Nanobody design against the flagellar rod protein FlgF

The target was FlgF from Rhodospirillales, a rod protein of the flagellar basal body.

Target sequence: MENTAYVSLSSQAALWRQMEVVANNMANANTPAFKSEVAMFKEYSVKTKSDATPFGRKISYVQDVGMLRNTAEGPLASTGAPLDVAIHGDGYFTLDTPSGPRFTREGHFRLDETGMVVTAAGYPVLQQNDQPIVVAPNEANITIAADGTISTENGNIGKLKLVKFENEQDLTKAGNGSYQTTSDPSPVDKPVLSQGMLEQSNVQPILEMTHMMKILRTYEGVQNMLQNEHDRQIKAMPILSQSQQA

Starting nanobody: DVQLVESGGGLVQPGGSLRLSCAASGFTFSLYIMGWFRQAPGKEREFIGAIRGGTGKTYYADSEQGRFTISRDNSKNTLYLQMNSLRPEDTAVYYCAKISYFDPNNRNNYEVDYWGQGTLVTVSS

The predicted pose of the binder on its target:
């Protein structure tokens, strides 16, 4: 196979990678607090020469170098549930897990059997002193103020901890819509929260579908170029054999 | 800067007790898993136990025989190790550690961000 075939095949692998990312984004278009991603690539160029191009030419191929997360805030949707909480602007809730602290923008919480505020997976949501939030069994009316203060009919019980990170791309997925990092978080100075709301995915399905169609059309173009190069090489083979025999 | 400073080591007779302390600074102590390790002369560093941030649940090495108790005081940013019924084989340098990853189901599977300086505990008559 010629170097043009290698360049075209690496481009098809990159297009498949992009398709996987687009498909994952679309699958999570209705997943609360989901952040869309884009595959990142780096182009390498090398100079080659061949019998067909004796003066040499540049050949480029593509290397997958990772993912870039779109950290922009998703739209907020009203749910009316007293333990659904949305964050306006920057910030993450802090979770205590057996493997270490984790962070999430998904504010869909519940009470466990002991009255502790937990995620769907059962991880405690932390207040500012890094302790769990516990609601007494005789307290029914939970109010979460815009600054994160949690109160009931018997008074304040705590204040939700919101944290931020200098570089959000250093956060890695830890499952259940949560993230982990080795970076120590910073407090959010002026948190703004809305009780009874959830952040939605920031995936834009129509844009993702447009990207998918563009990827497919580009893939077809690469496929046609591969077929044309294969046909050209077949026609050149008898000439090369005669030249070597001379 | 992250700092972990152990104290409370020294010479103790067999059967005695000792309480080690670890003063932490430079990070949000109350959030992270903290651990105790030891290294006897000529041996590899050995996991003793860990304690979570948040709920404060403790985990001990499978070889632990119930003689050691880990605790923390988040208001003082201090980690403790209470050691009872000490034996000559407990002689080692004891290290405080900030743990970045811990598998509660396989306690030999952990990663440490920062180690303390260590404090020497000698158990002999």
């Amino acid at each position: 196979m010629e170097n043009t075939a290698y360049v075209s095949l690496s481009s098809q692998a990159a297009l498949w990678r992009q398709m996987e990312v687009v498909a994952n984004n679309m699958a999570n278009a209705n997943t609360p607090a989901f952040k869309s991603e884009v595959a990142m690539f780096k182009e390498y160029s090398v100079k080659t020469k061949s019998d067909a191009t004796p003066f040499g030419r540049k050949i480029s191929y593509v290397q997958d170098v990772g993912m870039l997360r779109n950290t922009a805030e998703g739209p907020l949707a009203s749910t009316g549930a007293p333990l659904d909480v949305a964050i306006h602007g920057d910030g993450y809730f802090t979770l205590d897990t057996p493997s270490g602290p984790r962070f999430t923008r998904e504010g869909h919480f519940r009470l466990d059997e002991t009255g502790m505020v937990v995620t769907a997976a059962g991880y405690p949501v932390l207040q500012q002193n890094d302790q769990p939030i516990v609601v007494a069994p005789n307290e029914a009316n939970i109010t979460i103020a815009a600054d994160g203060t949690i109160s009931t009919e018997n008074g304040n019980i705590g204040k939700l901890k919101l944290v931020k990170f200098e570089n959000e791309q250093d956060l890695t997925k830890a499952g259940n819509g949560s993230y982990q990092t080795t970076s120590d978080p910073s407090p959010v100075d002026k948190p703004v929260l809305s009780q009874g709301m959830l952040e939605q995915s920031n995936v834009q399905p129509i844009l993702e579908m447009t990207h998918m169609m563009k990827i497919l059309r580009t893939y077809e173009g690469v496929q046609n170029m591969l077929q044309n190069e294969h046909d050209r090489q077949i026609k050149a083979m008898p000439i090369l054999s005669q030249s070597q025999q001379a | 800067d992250v700092q972990l400073v152990e104290s409370g080591g020294g010479l103790v007779q067999p059967g005695g007790s000792l309480r080690l302390s670890c003063a932490a600074s430079g990070f949000t102590f109350s959030l992270y898993i903290m651990g105790w390790f030891r290294q006897a002369p000529g041996k590899e560093r050995e996991f003793i136990g860990a304690i979570r941030g948040g709920t404060g649940k403790t985990y001990y090495a499978d070889s632990e025989q119930g003689r050691f108790t880990i605790s923390r005081d988040n208001s003082k940013n201090t980690l403790y190790l209470q050691m009872n019924s000490l034996r000559p084989e407990d002689t080692a340098v004891y290290y405080c550690a900030k743990i970045s990853y811990f598998d509660p189901n396989n306690r030999n599977n952990y990663e440490v961000d920062y180690w303390g300086q260590g404090t020497l505990v000698t158990v002999s008559s």

The site consisted mostly of loops, with some strand residues. It included the target stretch T94 to F103 and patches around D130 and D184. Numbering is sequential along each chain and follows no antibody scheme. Below, residues belong to the binder unless marked as the target's.

Nothing described here was made or assayed; structures and outcomes alike were computed. Each candidate was built on, and compared with, the best design so far, called the baseline.

Candidate 1. As a result of Y101W/P104S, predicted affinity fell sharply. In CDR3, Y101 had rested against target S99, and P104 against target P98. The candidate had no reliable placement on the target, so its contacts could not show whether the larger aromatic ring or the loss of a rigid proline mattered. The starting design remained the baseline.

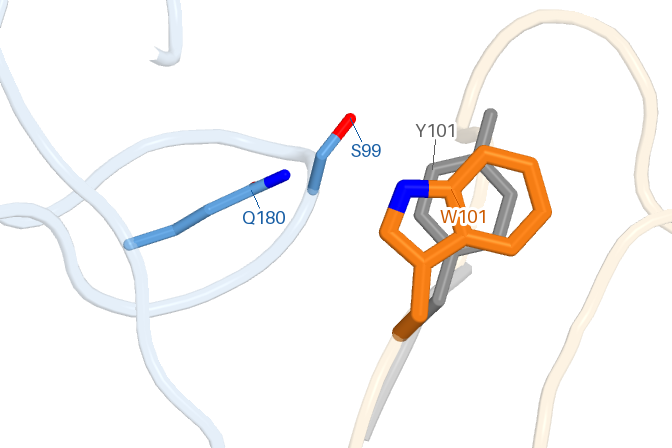
Y101W overlaid on the earlier pose near target S99 and Q180, with the old side chain gray, the new one orange and target residues blue. Dashes in these pictures mark polar contacts in a single prediction; the text goes by what most predictions agree on, which may be fewer bonds.

Candidate 2. According to the structural model, Y32N/G54Y greatly decreased binding. Y32 in CDR1 had lain against target P101 and hydrogen-bonded to target D184, while G54 in CDR2 had grazed target D96, L126 and D130 to P132. No dependable complex emerged. Asparagine may have been too short to replace tyrosine, or a ring too large to replace glycine. Both changes were dropped.

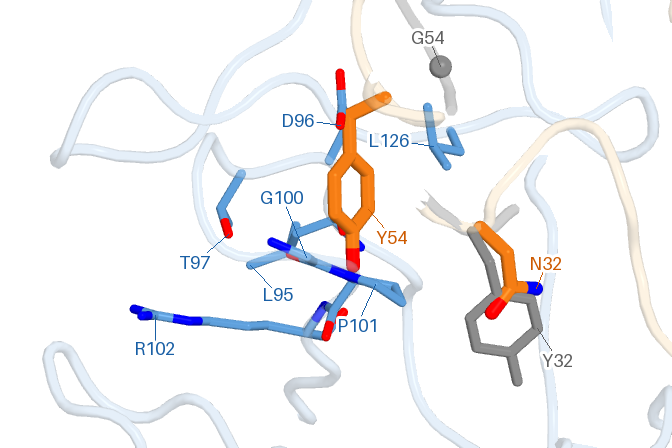
Y32N/G54Y overlaid on the earlier pose near target D96, P101 and L126.

Candidate 3. Carrying T55Q, the binder was predicted to bind far worse than the baseline. T55 in CDR2 had hydrogen-bonded to target D96 through both backbone and side chain. With glutamine the binding mode became uncertain, suggesting that a flexible amide was a poor substitute for the short hydroxyl side chain. T55 stayed.

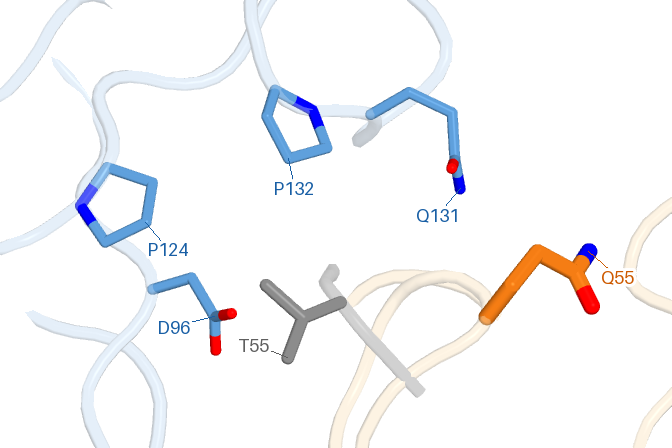
T55Q overlaid on the earlier pose near target D96, P124, Q131 and P132.

Candidate 4. For L31I/R107Y, the direction of predicted binding was upward. In CDR1, I31 kept leucine's contacts with target P101 and P185 and also reached target D130. Position 107 in CDR3 made no lasting contact as either residue. Isoleucine's branching may have fitted the patch better, although neither change was tried alone. Both entered the baseline.

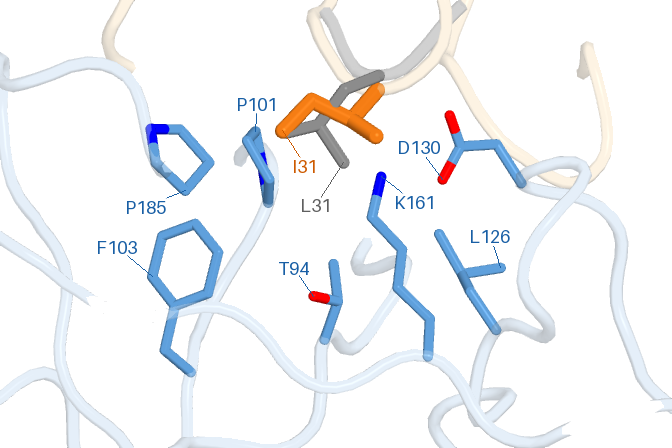
L31I among target P101, F103, D130 and P185.

Candidate 5. With S100M/P104Q, the modeled interaction was essentially undisturbed. In CDR3, S100 had only brushed target S99, whereas M100 leaned on target T182. Q104 preserved the contact with target P98. Proline was therefore dispensable in this pairing, but the added contact brought no net benefit, and the baseline was kept.

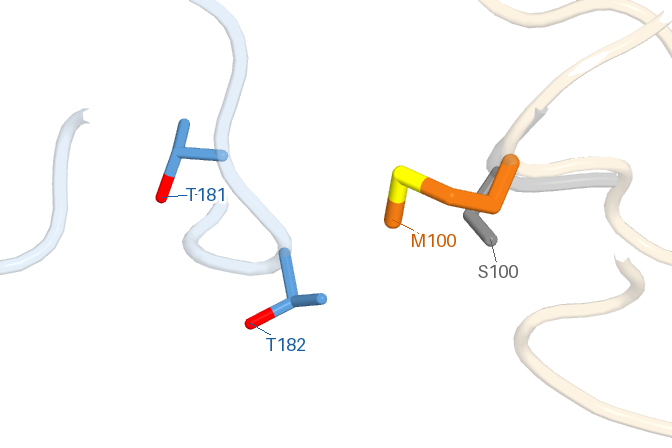
S100M beside target T181 and T182.

Candidate 6. When G53K/S100F was modeled, the complex was strongly destabilized. G53 in CDR2 had made glancing contact with target D96, as had S100 with target S99. Although lysine could in principle pair with aspartate, no convincing bound arrangement was found. Added bulk at either position may have disturbed the loops. Neither change was kept.

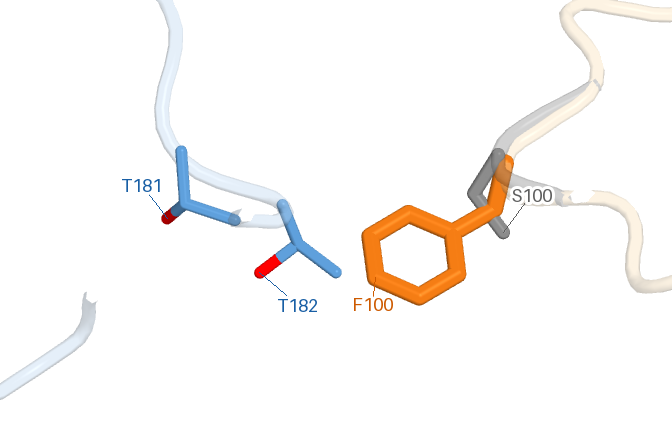
S100F overlaid on the earlier pose near target T181 and T182.

Candidate 7. As a result of Y101W/P104S, now on the baseline containing I31 and Y107, much predicted affinity was again lost. The CDR3 contacts with target S99 and P98 gave way to an unresolved binding mode. The changes adopted since candidate 1 had not made the pair tolerable, and it was discarded.

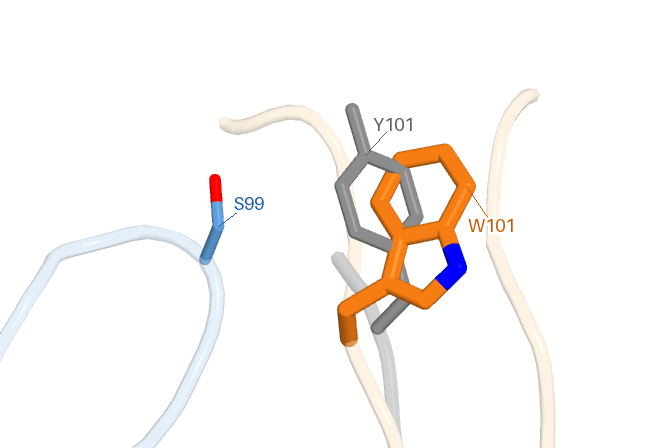
Y101W overlaid on the earlier pose beside target S99.

Candidate 8. According to the structural model, Y101W/N105D increased binding. W101 lay against target S99 as tyrosine had, and position 105 in CDR3 had no persistent contact before or after, so the contacts did not explain the gain. Tryptophan could evidently be accommodated, which cast suspicion on P104S, or its pairing with W101, in candidates 1 and 7. Y101W/N105D was carried forward.

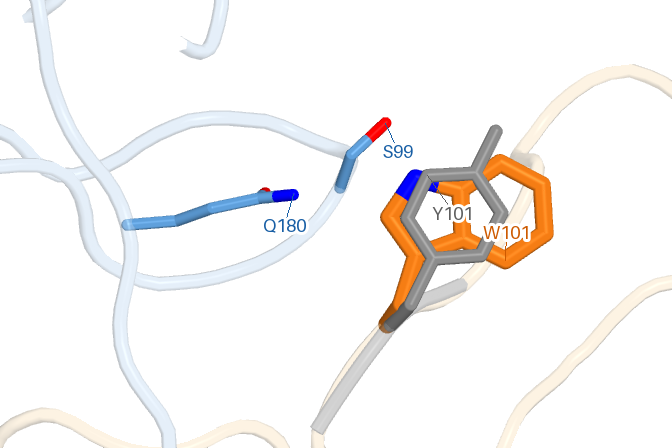
Y101W near target S99 and Q180.

Candidate 9. Carrying I31L/W101Y, the binder was expected to bind worse than the baseline. These reversions preserved the contacts at both positions. L31 even added target F103, and Y32 settled against target D184. The extra contacts did not account for a decline, but the result suggested that I31, W101 or both had contributed to the earlier gains. Both stayed in the baseline.

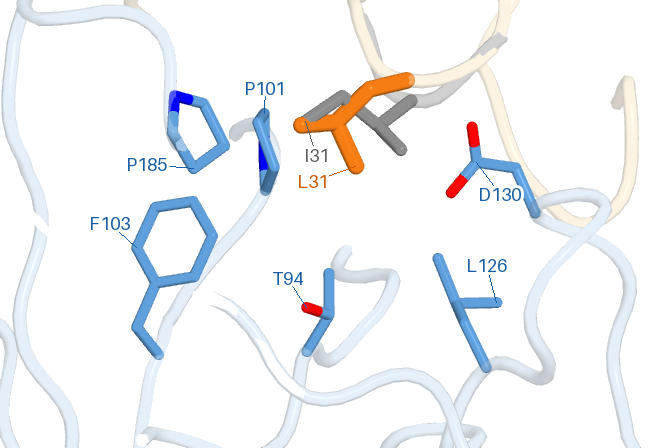
I31L among target P101, F103, D130 and P185.

Candidate 10. For R52H/G54W, computed binding moved steeply downward. R52 in CDR2 had formed a salt bridge with target D96 and lain along target T97 and P98. The candidate could not be placed reliably. Histidine, shorter and mostly neutral, probably could not sustain that bridge, and tryptophan may have crowded the space around position 54. The pair was rejected.

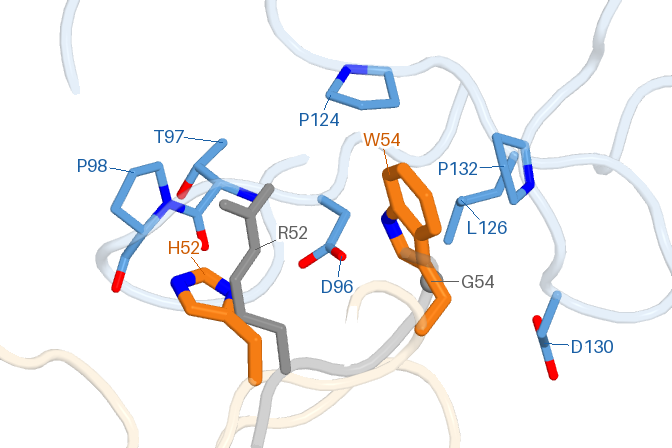
R52H/G54W near target D96, T97, P98 and L126.

Candidate 11. Due to R52D/G54N, the modeled interaction was severely undermined. Aspartate put a negative charge where arginine had paired with target D96, and no well-defined complex remained. Repulsion was a plausible cause, but its effect could not be separated from the loss of G54. The baseline stood.

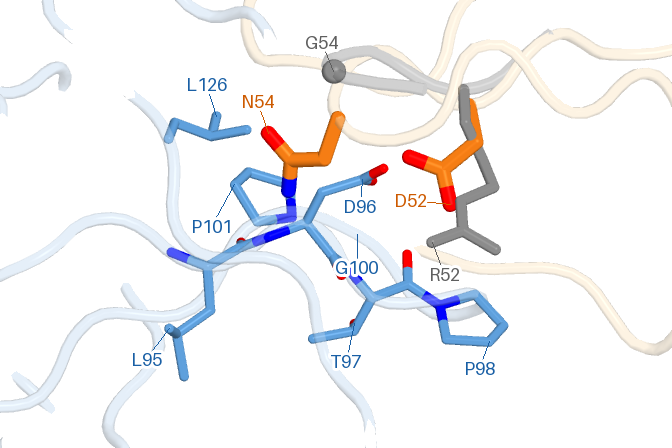
R52D/G54N overlaid on the earlier pose near target D96, T97, P98 and L126.

Candidate 12. When T55Y/W101Y was modeled, the complex was destabilized. Y55 kept the backbone hydrogen bond to target D96 but lost the side-chain one, with its ring meeting target M116 and P132. Y101 still touched target S99, and R52 gained a hydrogen bond to the backbone of target T97. Since tyrosine fitted, size alone seemed not to explain T55Q, whereas loss of the threonine hydroxyl was consistent with both results. W101Y may also have contributed, and neither change was adopted.

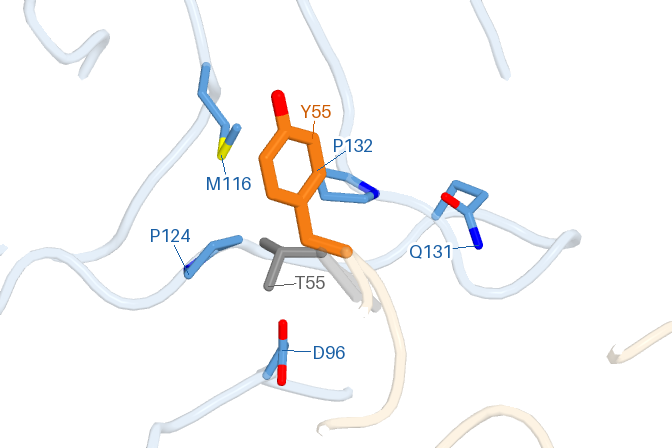
T55Y near target D96, M116, P124 and P132.

Candidate 13. As a result of R52S/G54A, predicted affinity dropped heavily. No trustworthy binding mode remained, even with these small replacements. Serine offered neither the charge for target D96 nor the length to lie along target T97 and P98, a likely cost, although G54 had again changed alongside R52. Both original residues were retained.

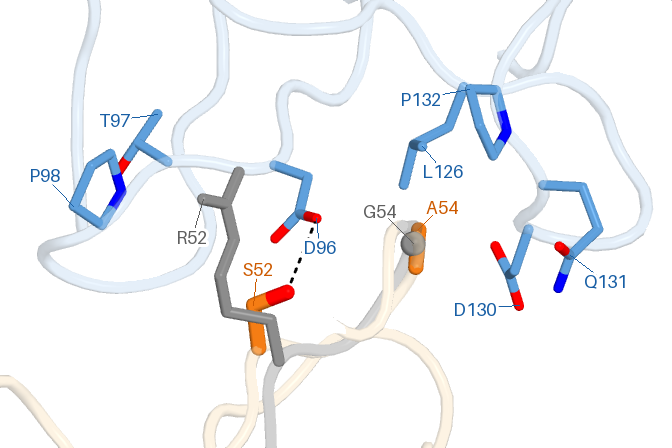
R52S/G54A near target D96, T97, P98 and D130.

Candidate 14. According to the structural model, S30N/G54S greatly decreased binding. In CDR1, N30 kept serine's hydrogen bond and packing with target D130. S54 made closer contact with target D96 than glycine had and hydrogen-bonded to it, but T55 lost its backbone bond to that residue. A side chain at position 54 may thus have shifted the loop, although a cost from S30N was not excluded. The baseline was unchanged.

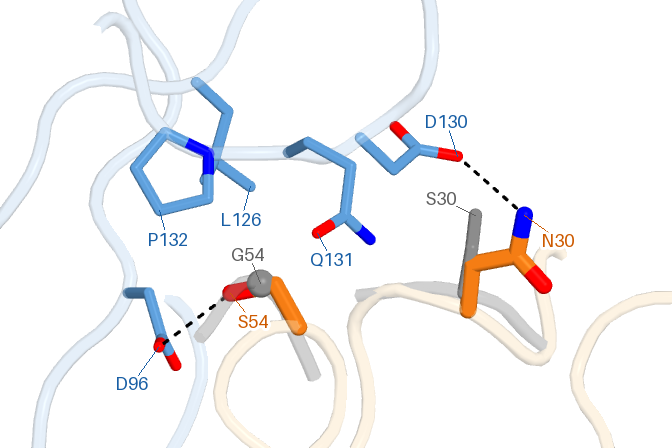
S30N/G54S near target D96, L126 and D130.

Candidate 15. Carrying K57V, the binder was predicted to bind better than the baseline. Neither lysine nor valine at this CDR2 position made sustained contact with the target. The gain belonged to this single change, but the contacts did not explain it; an indirect effect on loop shape or charge was possible. V57 joined the baseline.

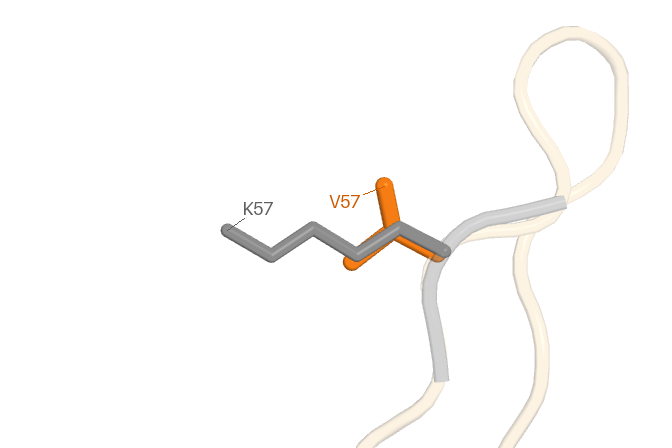
K57V, with no target residue close enough to be drawn.

Candidate 16. For F27L/Y32A, predicted binding went sharply downward. In CDR1, F27 had only skimmed target D184, while Y32 had hydrogen-bonded to it and rested on target P101. The candidate had no clear docked position. As in candidate 2, removing the tyrosine ring and hydroxyl was a plausible cause, though not an isolated one. The pair was dropped.

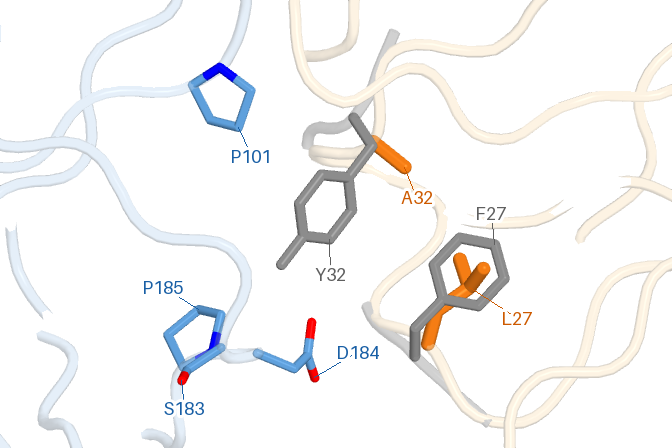
F27L/Y32A overlaid on the earlier pose near target P101, S183, D184 and P185.

The best design overall was candidate 15, which carried L31I/K57V/Y101W/N105D/R107Y. It was predicted to bind far better than the start, with a confidently modeled interface.

Final sequence: DVQLVESGGGLVQPGGSLRLSCAASGFTFSIYIMGWFRQAPGKEREFIGAIRGGTGVTYYADSEQGRFTISRDNSKNTLYLQMNSLRPEDTAVYYCAKISWFDPDNYNNYEVDYWGQGTLVTVSS

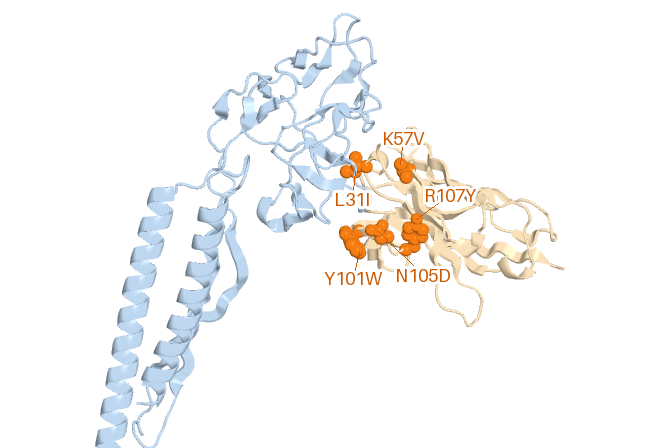
The whole final complex, with the target pale blue, the binder pale orange and side chains that differ from the start as orange spheres.

The predictions favored a binder that met the target's aspartates with polar groups and covered its prolines with nonpolar surface. In CDR2, this meant a long, positive R52 and the short hydroxyl side chain of T55 at target D96, with glycines at 53 and 54. In CDR1, T28 and Y32 hydrogen-bonded to target D184, and S30 to target D130. Branched I31 and aromatic Y32 covered target P101, with I31 also reaching target P185, and I33 lay over target S99 and G100. In CDR3, the F102 backbone bonded to target S99, and P104 rested on target P98. Valine was favored at 57 without steady contact, while support for I31, W101, D105 and Y107 came only from paired changes.

The predictions disfavored T55Q, Y101W/P104S, G53K/S100F and every pair that replaced Y32, R52, G54 or T55. Added contacts did not reliably improve predicted binding, and the favored designs all preserved the binder residues that met target D96.